# Shaping a nanobody interface against bovine DIS3L

The target is DIS3-like exonuclease 1 (DIS3L) from Bos taurus, and the starting design is a nanobody that the prediction cannot place reliably on it. All structures and outcomes here are computer predictions, with nothing measured in the laboratory.

Target sequence: REDLRKTHLVFSIDPSGCEDVDDTLSVRALDNGNLELGVHIADVTHFVAPHSYIDIEARTRATTYYLADRRYDMLPAILSADVCSLLGGVDRYAVSVMWELDKTSYEIKKVWYGRTIIRSAYKLFYEAAQDLLDGNFSVVKDIPEFKDLDEKSRQAKLEELVWAIRKLTDIARHIRAKRDSCGALELEGVEVRIQLDEKKNIHDLIPKQPLEVHETVAECMILANHWVAKKIWESFPHQALLRRHPPPHQEFFSELRECAKAKGFFIDTRSNKALADSLDNANDPNDPIVNKLLRSMATQAMSNALYFSTGSCAEEEFHHYGLALDKYTHFTSPIRRYSDIIVHRLLMAAIS

Starting nanobody: EVQLLESGGGEVQPGGSLRLSCAASGFTFSAAAISWYRQAPGKQREWVSRIFWGGSTYYAESVKGRFTISRDNAKNTLYLQMSSLRAEDTAVYYCARYEYRYSTDEWEYQDVWGQGTLVTVKP

Here is the predicted structure of the unmutated complex.
Amino acid sequence: REDLRKTHLVFSIDPSGCEDVDDTLSVRALDNGNLELGVHIADVTHFVAPHSYIDIEARTRATTYYLADRRYDMLPAILSADVCSLLGGVDRYAVSVMWELDKTSYEIKKVWYGRTIIRSAYKLFYEAAQDLLDGNFSVVKDIPEFKDLDEKSRQAKLEELVWAIRKLTDIARHIRAKRDSCGALELEGVEVRIQLDEKKNIHDLIPKQPLEVHETVAECMILANHWVAKKIWESFPHQALLRRHPPPHQEFFSELRECAKAKGFFIDTRSNKALADSLDNANDPNDPIVNKLLRSMATQAMSNALYFSTGSCAEEEFHHYGLALDKYTHFTSPIRRYSDIIVHRLLMAAIS
Amino acid sequence: EVQLLESGGGEVQPGGSLRLSCAASGFTFSAAAISWYRQAPGKQREWVSRIFWGGSTYYAESVKGRFTISRDNAKNTLYLQMSSLRAEDTAVYYCARYEYRYSTDEWEYQDVWGQGTLVTVKP
């Protein structure tokens, strides 16, 4: 295991009150001037041996799911909320992916995979991380890790954390822009359409808007999932567990095209890029909800994503349509998804 | 929590008929597009049929003319009427909903599946 506790600022960003922290992030400048981006994921496989009682039970449950007032865990609570969870201020085992990036272009120069030891310095919630990103430092009083520091130490650590959040966000913007150029889609949930069509409830016309730091974290997770997919496929070309998203059947777009035509827009569904560009251009300046409605309809035209073994289909079929990636898997949520545990085992085998 | 529960599977002779049901909860069923998928032993899961909220229906070529998808929005229930069944229709049948979800570690399209109901067409 590589020990990152003294050399890396590692922190998490999650919903407030999150106890099952799957993922943490780091970014630092290297001596050669390049950047190192790190994604550090709970090392569930260290604690859950294949064919153990815990493994058999986790396989049966397949995923953690939530109800309005409680949750149903894939793993026992001591594992999911404690020993596997990447909690702040404690030493934890992780599986890390680290990229060296060019300081200017953010081009990936090299990648490293391995088991690590980390100590998360901050357990942030999304709203706090967003305030820091925006320069709204009144949130500092609500960050427990700053509570007992003198002013000089607090200011130095705040500057370090703010730099990291801003740098991660700059990197995420770059990664997303590259995927957008390849046709990555921006879609909307069903709730937007229901609010418009019903014209009756409390939250009509108030769409869910993610914070930018949500996208910062998501792009880092998507990058890790993509690179792990490539790594395990290279080592196991016929037995890797990947995730694909097939192109939708063209007839599924009929409802979208008809609705768009009625609003005066042409939606081109011939490719990822054509669809993405058409949706970006479908704006009614007199009715900003039209674009959201069209994106919601596009969401419902999508095929389902599928897990698969790479020996079961041709490489051309590996494509993830919605993300515009040629290879993808699930790696970053092993506390709540059994497939991620399988992918971790494959990754450990690939690097041993 | 979104839940989908299939029922109505069983054994049937070639040329016979079955009606599958899918009870839905945890979302606004009347505004959703919902599909049937199936998985035969040793094969990948494949799409069978989809119905949109406006009533438009779509079918895989292999089942067109033999299967009819429908919905009852008052009961939050999806149906698949299967007729002229063949041995190759033997599979576990799933209802499924595709949705976009924001999550703490993922900006990916997520699907919701039922547990499935087995249809066996005797040789």

Residues are numbered sequentially along each chain, not by an antibody scheme. Every mutation is in the nanobody, and each design is built on, and compared with, the best design so far.

## The three CDR loops

Design 1 combines A31N in CDR1 with Y98H and E106S in CDR3, and predicted binding is weaker. Neither this design nor the start has a dependable placement, so contacts cannot explain the difference. The starting sequence is kept.

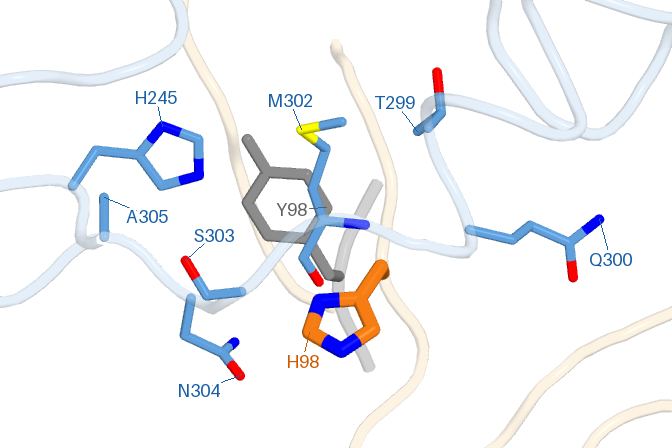
Y98H, with the old side chain in gray, the new one in orange, and target residues including H245, M302 and N304 in blue. Here and below, any dashes link polar atoms that lie close in one sampled model; some don't hold up in repeat predictions, and the text doesn't count them.

Design 2 carries A31S in CDR1, F52H in CDR2 and T104G in CDR3. It is predicted to bind more tightly and becomes the best design so far. The nanobody now takes a defined position: S31 rests against target I194, while H52 lies against target F252, E255 and Q300 and hydrogen-bonds to E255. G104 only grazes target P15, Y126 and V217.

Histidine offers a flat ring like phenylalanine's, but can also donate a hydrogen bond to a carboxylate. Glycine may let CDR3 turn where a branched threonine would crowd it. Either could help, but the three mutations arrive together and all carry forward without individual credit.

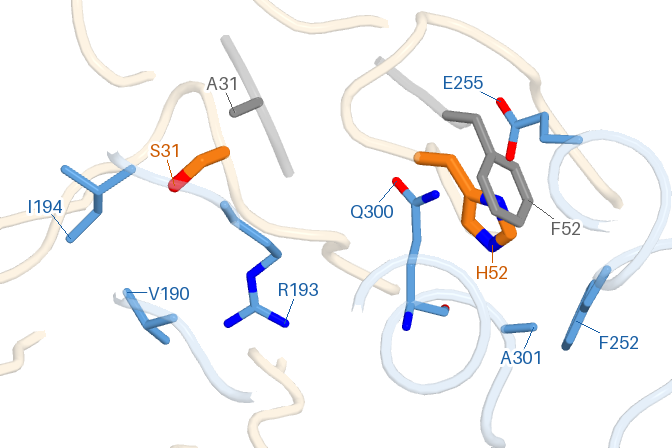
F52H and A31S, with target residues including I194, F252, E255 and Q300.

## Position 52 together with CDR3

Design 3 makes H52F, Y98W and G104T, a combination computed to be strongly unfavorable. In the best design so far, the nanobody's Y98 sits against target H245, M302, S303 and N304, hydrogen-bonding to H245 and the S303 backbone. Tryptophan is bulkier and has no hydroxyl, so it may fit poorly. However, positions 52 and 104 also revert, and the model gives no reliable new arrangement to inspect.

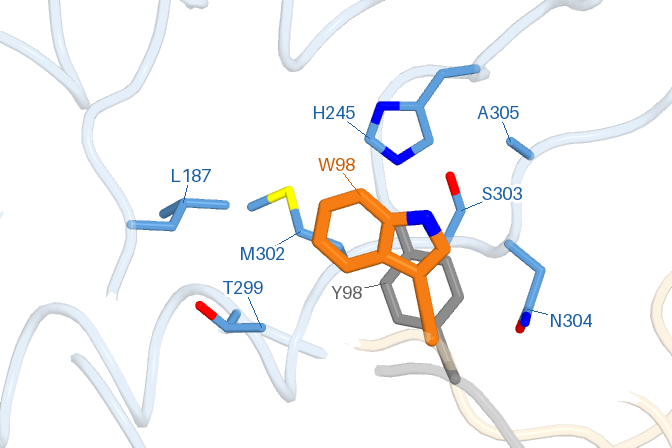
Y98W among target residues including H245, M302, S303 and N304.

Design 4 pairs H52F and G104T with Y98H, and predicted binding is again far weaker, with no settled placement. A smaller ring at position 98 fares much like a larger one, which casts suspicion on the shared reversions without clearing either replacement of tyrosine.

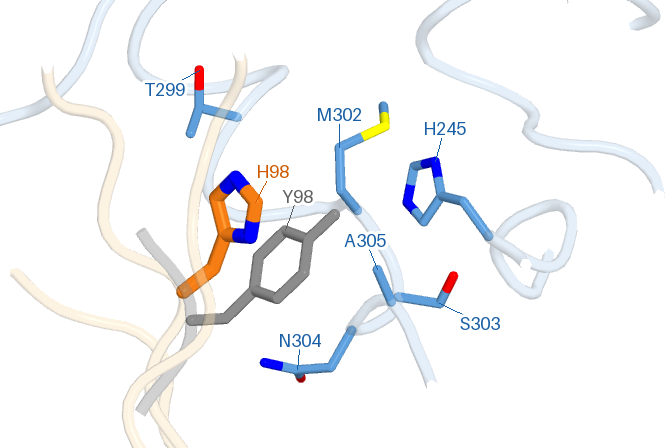
Y98H beside target H245, T299 and the stretch from M302 to A305.

With H52F, G104T and the CDR3 mutation D111E, design 5 is predicted to bind much more weakly. The nanobody's D111 normally forms a salt bridge with target R243 and hydrogen bonds with target N304 and the A305 backbone. Glutamate keeps the charge but adds length, and the complex is no longer well defined. Since Y98 is intact here, the simplest inference across these three designs is that H52, G104 or both matter. None of the three is kept.

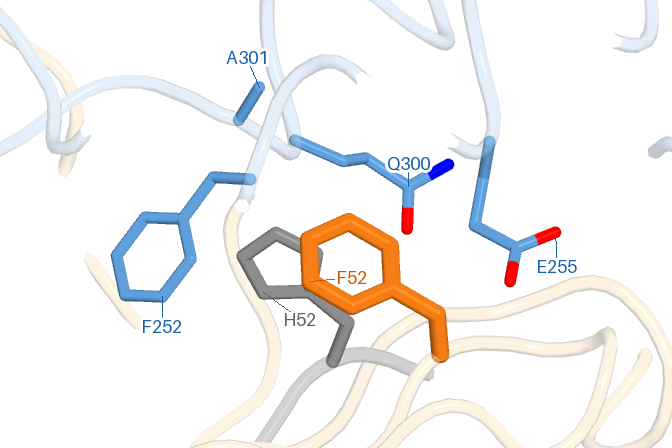
H52F next to target F252, E255, Q300 and A301.

## Rings around the interface

Design 6 makes Y102W in CDR3, leaving predicted binding about the same. The tyrosine hydrogen-bonds to target Y126 and touches H214, whereas tryptophan leans on target A218 and I222. The whole nanobody shifts: its T28 gains a hydrogen bond to target E191, while its Y37 and Q44 lose theirs to target N304 and S312. Gains and losses appear to cancel, and Y102 stays.

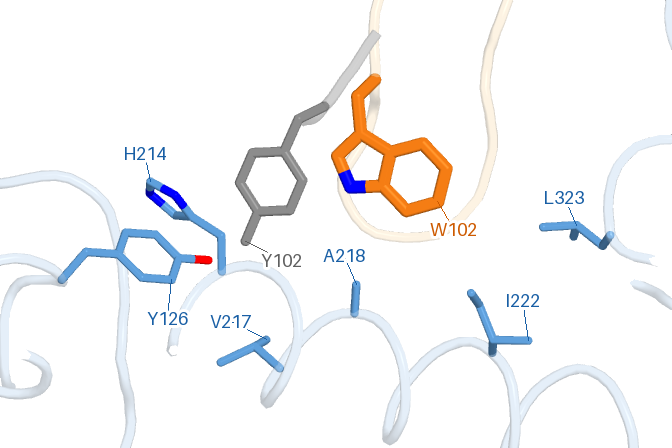
Y102W with target residues including Y126, H214, A218 and I222.

Design 7 joins W53K in CDR2 to G104T, and predicted binding falls sharply. The nanobody's W53 lies across target R193, M297 and Q300 and hydrogen-bonds to Q300, but the mutant cannot be positioned with confidence. Lysine gives up a broad ring and would bring positive charge near an arginine, though G104T could also be responsible. Both mutations are dropped.

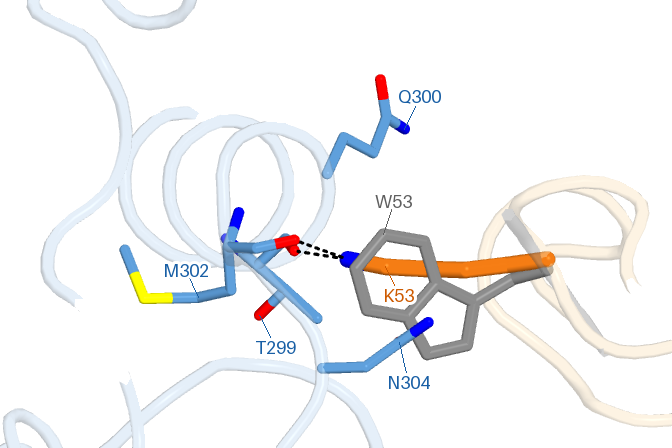
W53K, with the old nanobody overlaid on the new pose, near target T299, Q300, M302 and N304.

Design 8 introduces A32H in CDR1, and predicted binding is slightly stronger. Alanine makes no consistent contact, while the longer histidine reaches target V190, which may explain the small gain. Elsewhere, the nanobody's Y109 meets target A305 as D111 loses its hydrogen bond to that residue's backbone. This is now the best design so far.

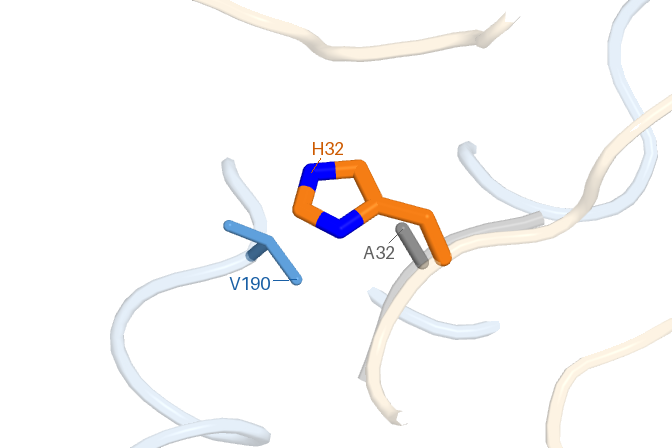
A32H beside target V190.

Design 9 tests Y58S in CDR2, which is computed to be highly unfavorable. Tyrosine covers target E251 and F252 and hydrogen-bonds to S254; with serine, the nanobody's placement becomes uncertain. Serine retains a hydroxyl, so this single mutation suggests that the ring's surface and reach are what count. Y58 is retained.

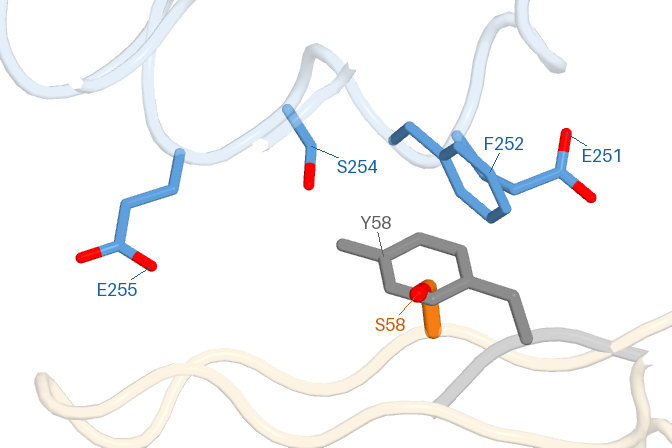
Y58S against target E251, F252, S254 and E255.

## Position 107 in CDR3

Design 10 makes W107F and is predicted to bind far more weakly. Tryptophan only brushes target L323, yet phenylalanine leaves the complex without a trustworthy arrangement. That faint contact does not explain so large a loss. The mutation is set aside.

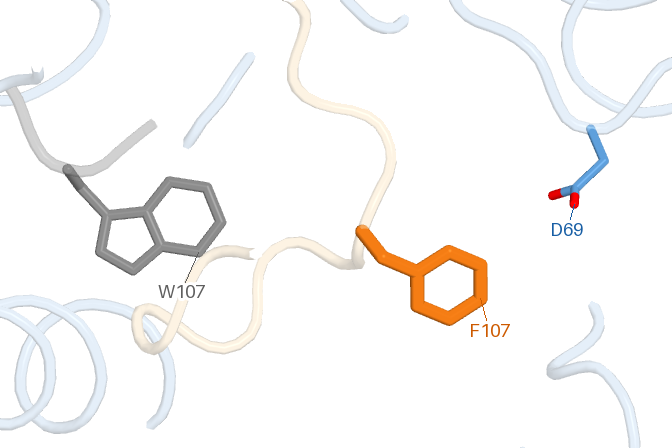
W107F, with the old nanobody superimposed on the new pose, and target D69.

Design 11 makes W107Y, and predicted binding is stronger. In place of the glancing contact with target L323, tyrosine lies against target E215 and hydrogen-bonds to it. New hydrogen bonds also link the nanobody's S31 backbone to target R193, and its Y37 and R97 to target N304, although Y109 loses contact with target A305.

Phenylalanine has the same ring without the hydroxyl, and tryptophan places its polar group differently, so a well-positioned hydroxyl is the likely advantage. Y107 joins the best design so far.

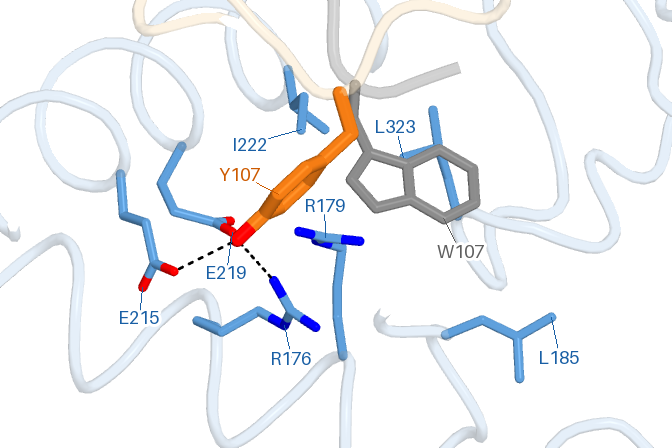
W107Y amid target residues including R179, E215, E219 and L323.

## CDR3 and its neighboring loops

Design 12 combines S35T in CDR1, S56K in CDR2 and Y100D in CDR3, with essentially no change in predicted binding. Position 35 loses a marginal contact with target N304. K56 touches target E255 but hydrogen-bonds to S254, whereas serine bonds to E255 itself. D100 keeps tyrosine's contact with target L187 and loses E188 and T299. The nanobody also shifts, bringing its N-terminus against target D69 and Y72, which may offset the losses. These mutations are not carried forward.

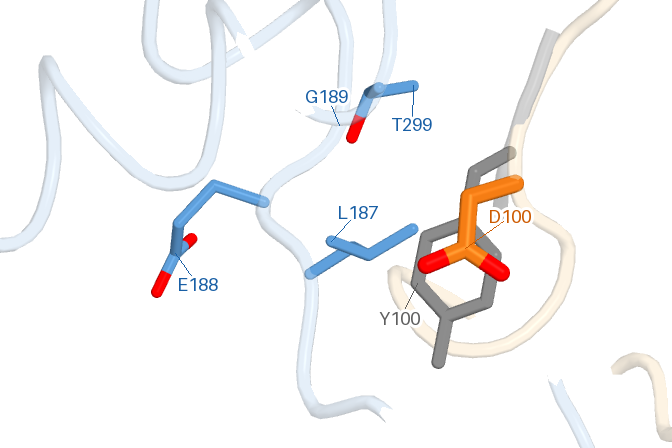
Y100D near target L187, E188, G189 and T299.

Design 13 applies Y98T, Y102H and Y109V, all in CDR3, and predicted binding is much weaker. Beforehand, Y98 nestles against target T299 and M302 through N304, Y102 against target P210, and Y109 against target H245 and H320. Afterward, no dependable placement remains. Shrinking three aromatic side chains probably removes too much contact surface, but their shares cannot be separated. The tyrosines stay.

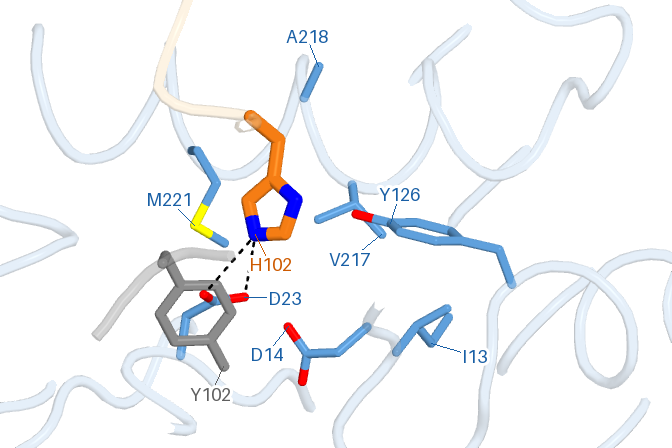
Y102H, with the old nanobody laid over the new pose, near target residues including D23, Y126 and V217.

Design 14 brings together W53E, D105F and D111A, which are computed to be unfavorable as a set. E53 forms a salt bridge with target R193 but gives up tryptophan's broad packing. In CDR3, F105 removes a negative charge near target D23 and settles against target V217, M221 and T332. A111 touches target N304 but loses aspartate's hydrogen bonds and its salt bridge with target R243.

The nanobody shifts as well, and its Y37 and Y58 lose hydrogen bonds to target N304 and S254. Attractive local contacts seem to be outweighed by the losses, and the set is not kept.

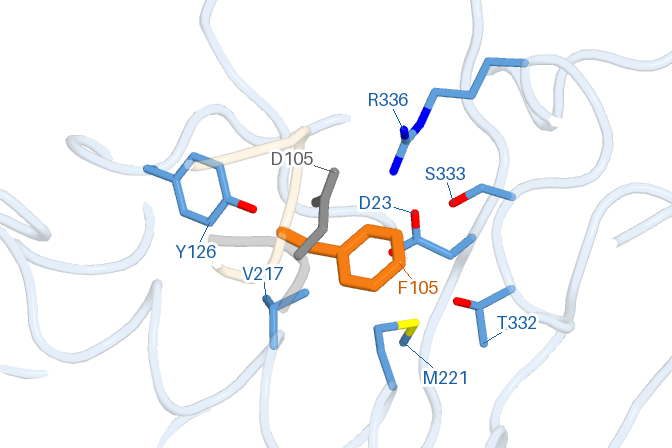
D105F with target residues including D23, V217, M221 and T332.

## The whole interface

The best design overall is design 11, which carries A31S, A32H, F52H, T104G and W107Y. Its predicted binding is far stronger than that of the start, and its interface is modelled with moderate confidence.

Final nanobody: EVQLLESGGGEVQPGGSLRLSCAASGFTFSSHAISWYRQAPGKQREWVSRIHWGGSTYYAESVKGRFTISRDNAKNTLYLQMSSLRAEDTAVYYCARYEYRYSGDEYEYQDVWGQGTLVTVKP

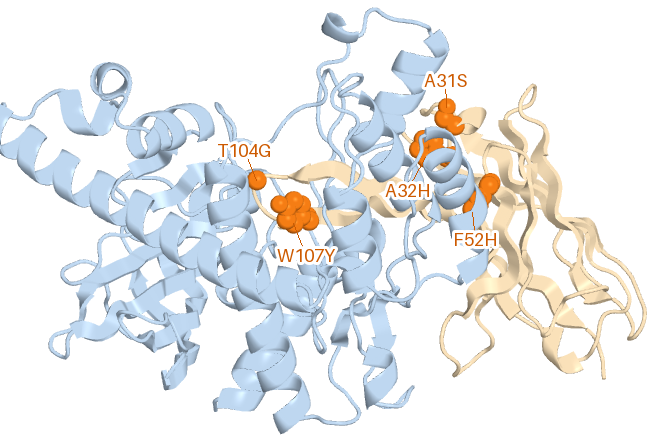
The final complex, with the target in pale blue, the nanobody in pale orange, and side chains that differ from the start as orange spheres.

On this target, the predictions favor rings that both pack and hydrogen-bond. Single mutations give the clearest evidence: tyrosine at nanobody position 58 against target E251, F252 and S254, and tyrosine at 107 against target E215. Histidine at 32, reaching target V190, adds a little.

With less certainty, combined mutations support nanobody H52 facing target E255, glycine at 104, a broad W53 over target R193 and Q300, tyrosines at 98 and 109 around target H245, and D111 paired with target R243. Position 102 accepts tryptophan, and positions 35, 56 and 100 tolerate the one combination tried.

The predictions argue against serine at 58, phenylalanine at 107, restoring F52 and T104 together, and shrinking several CDR3 tyrosines at once.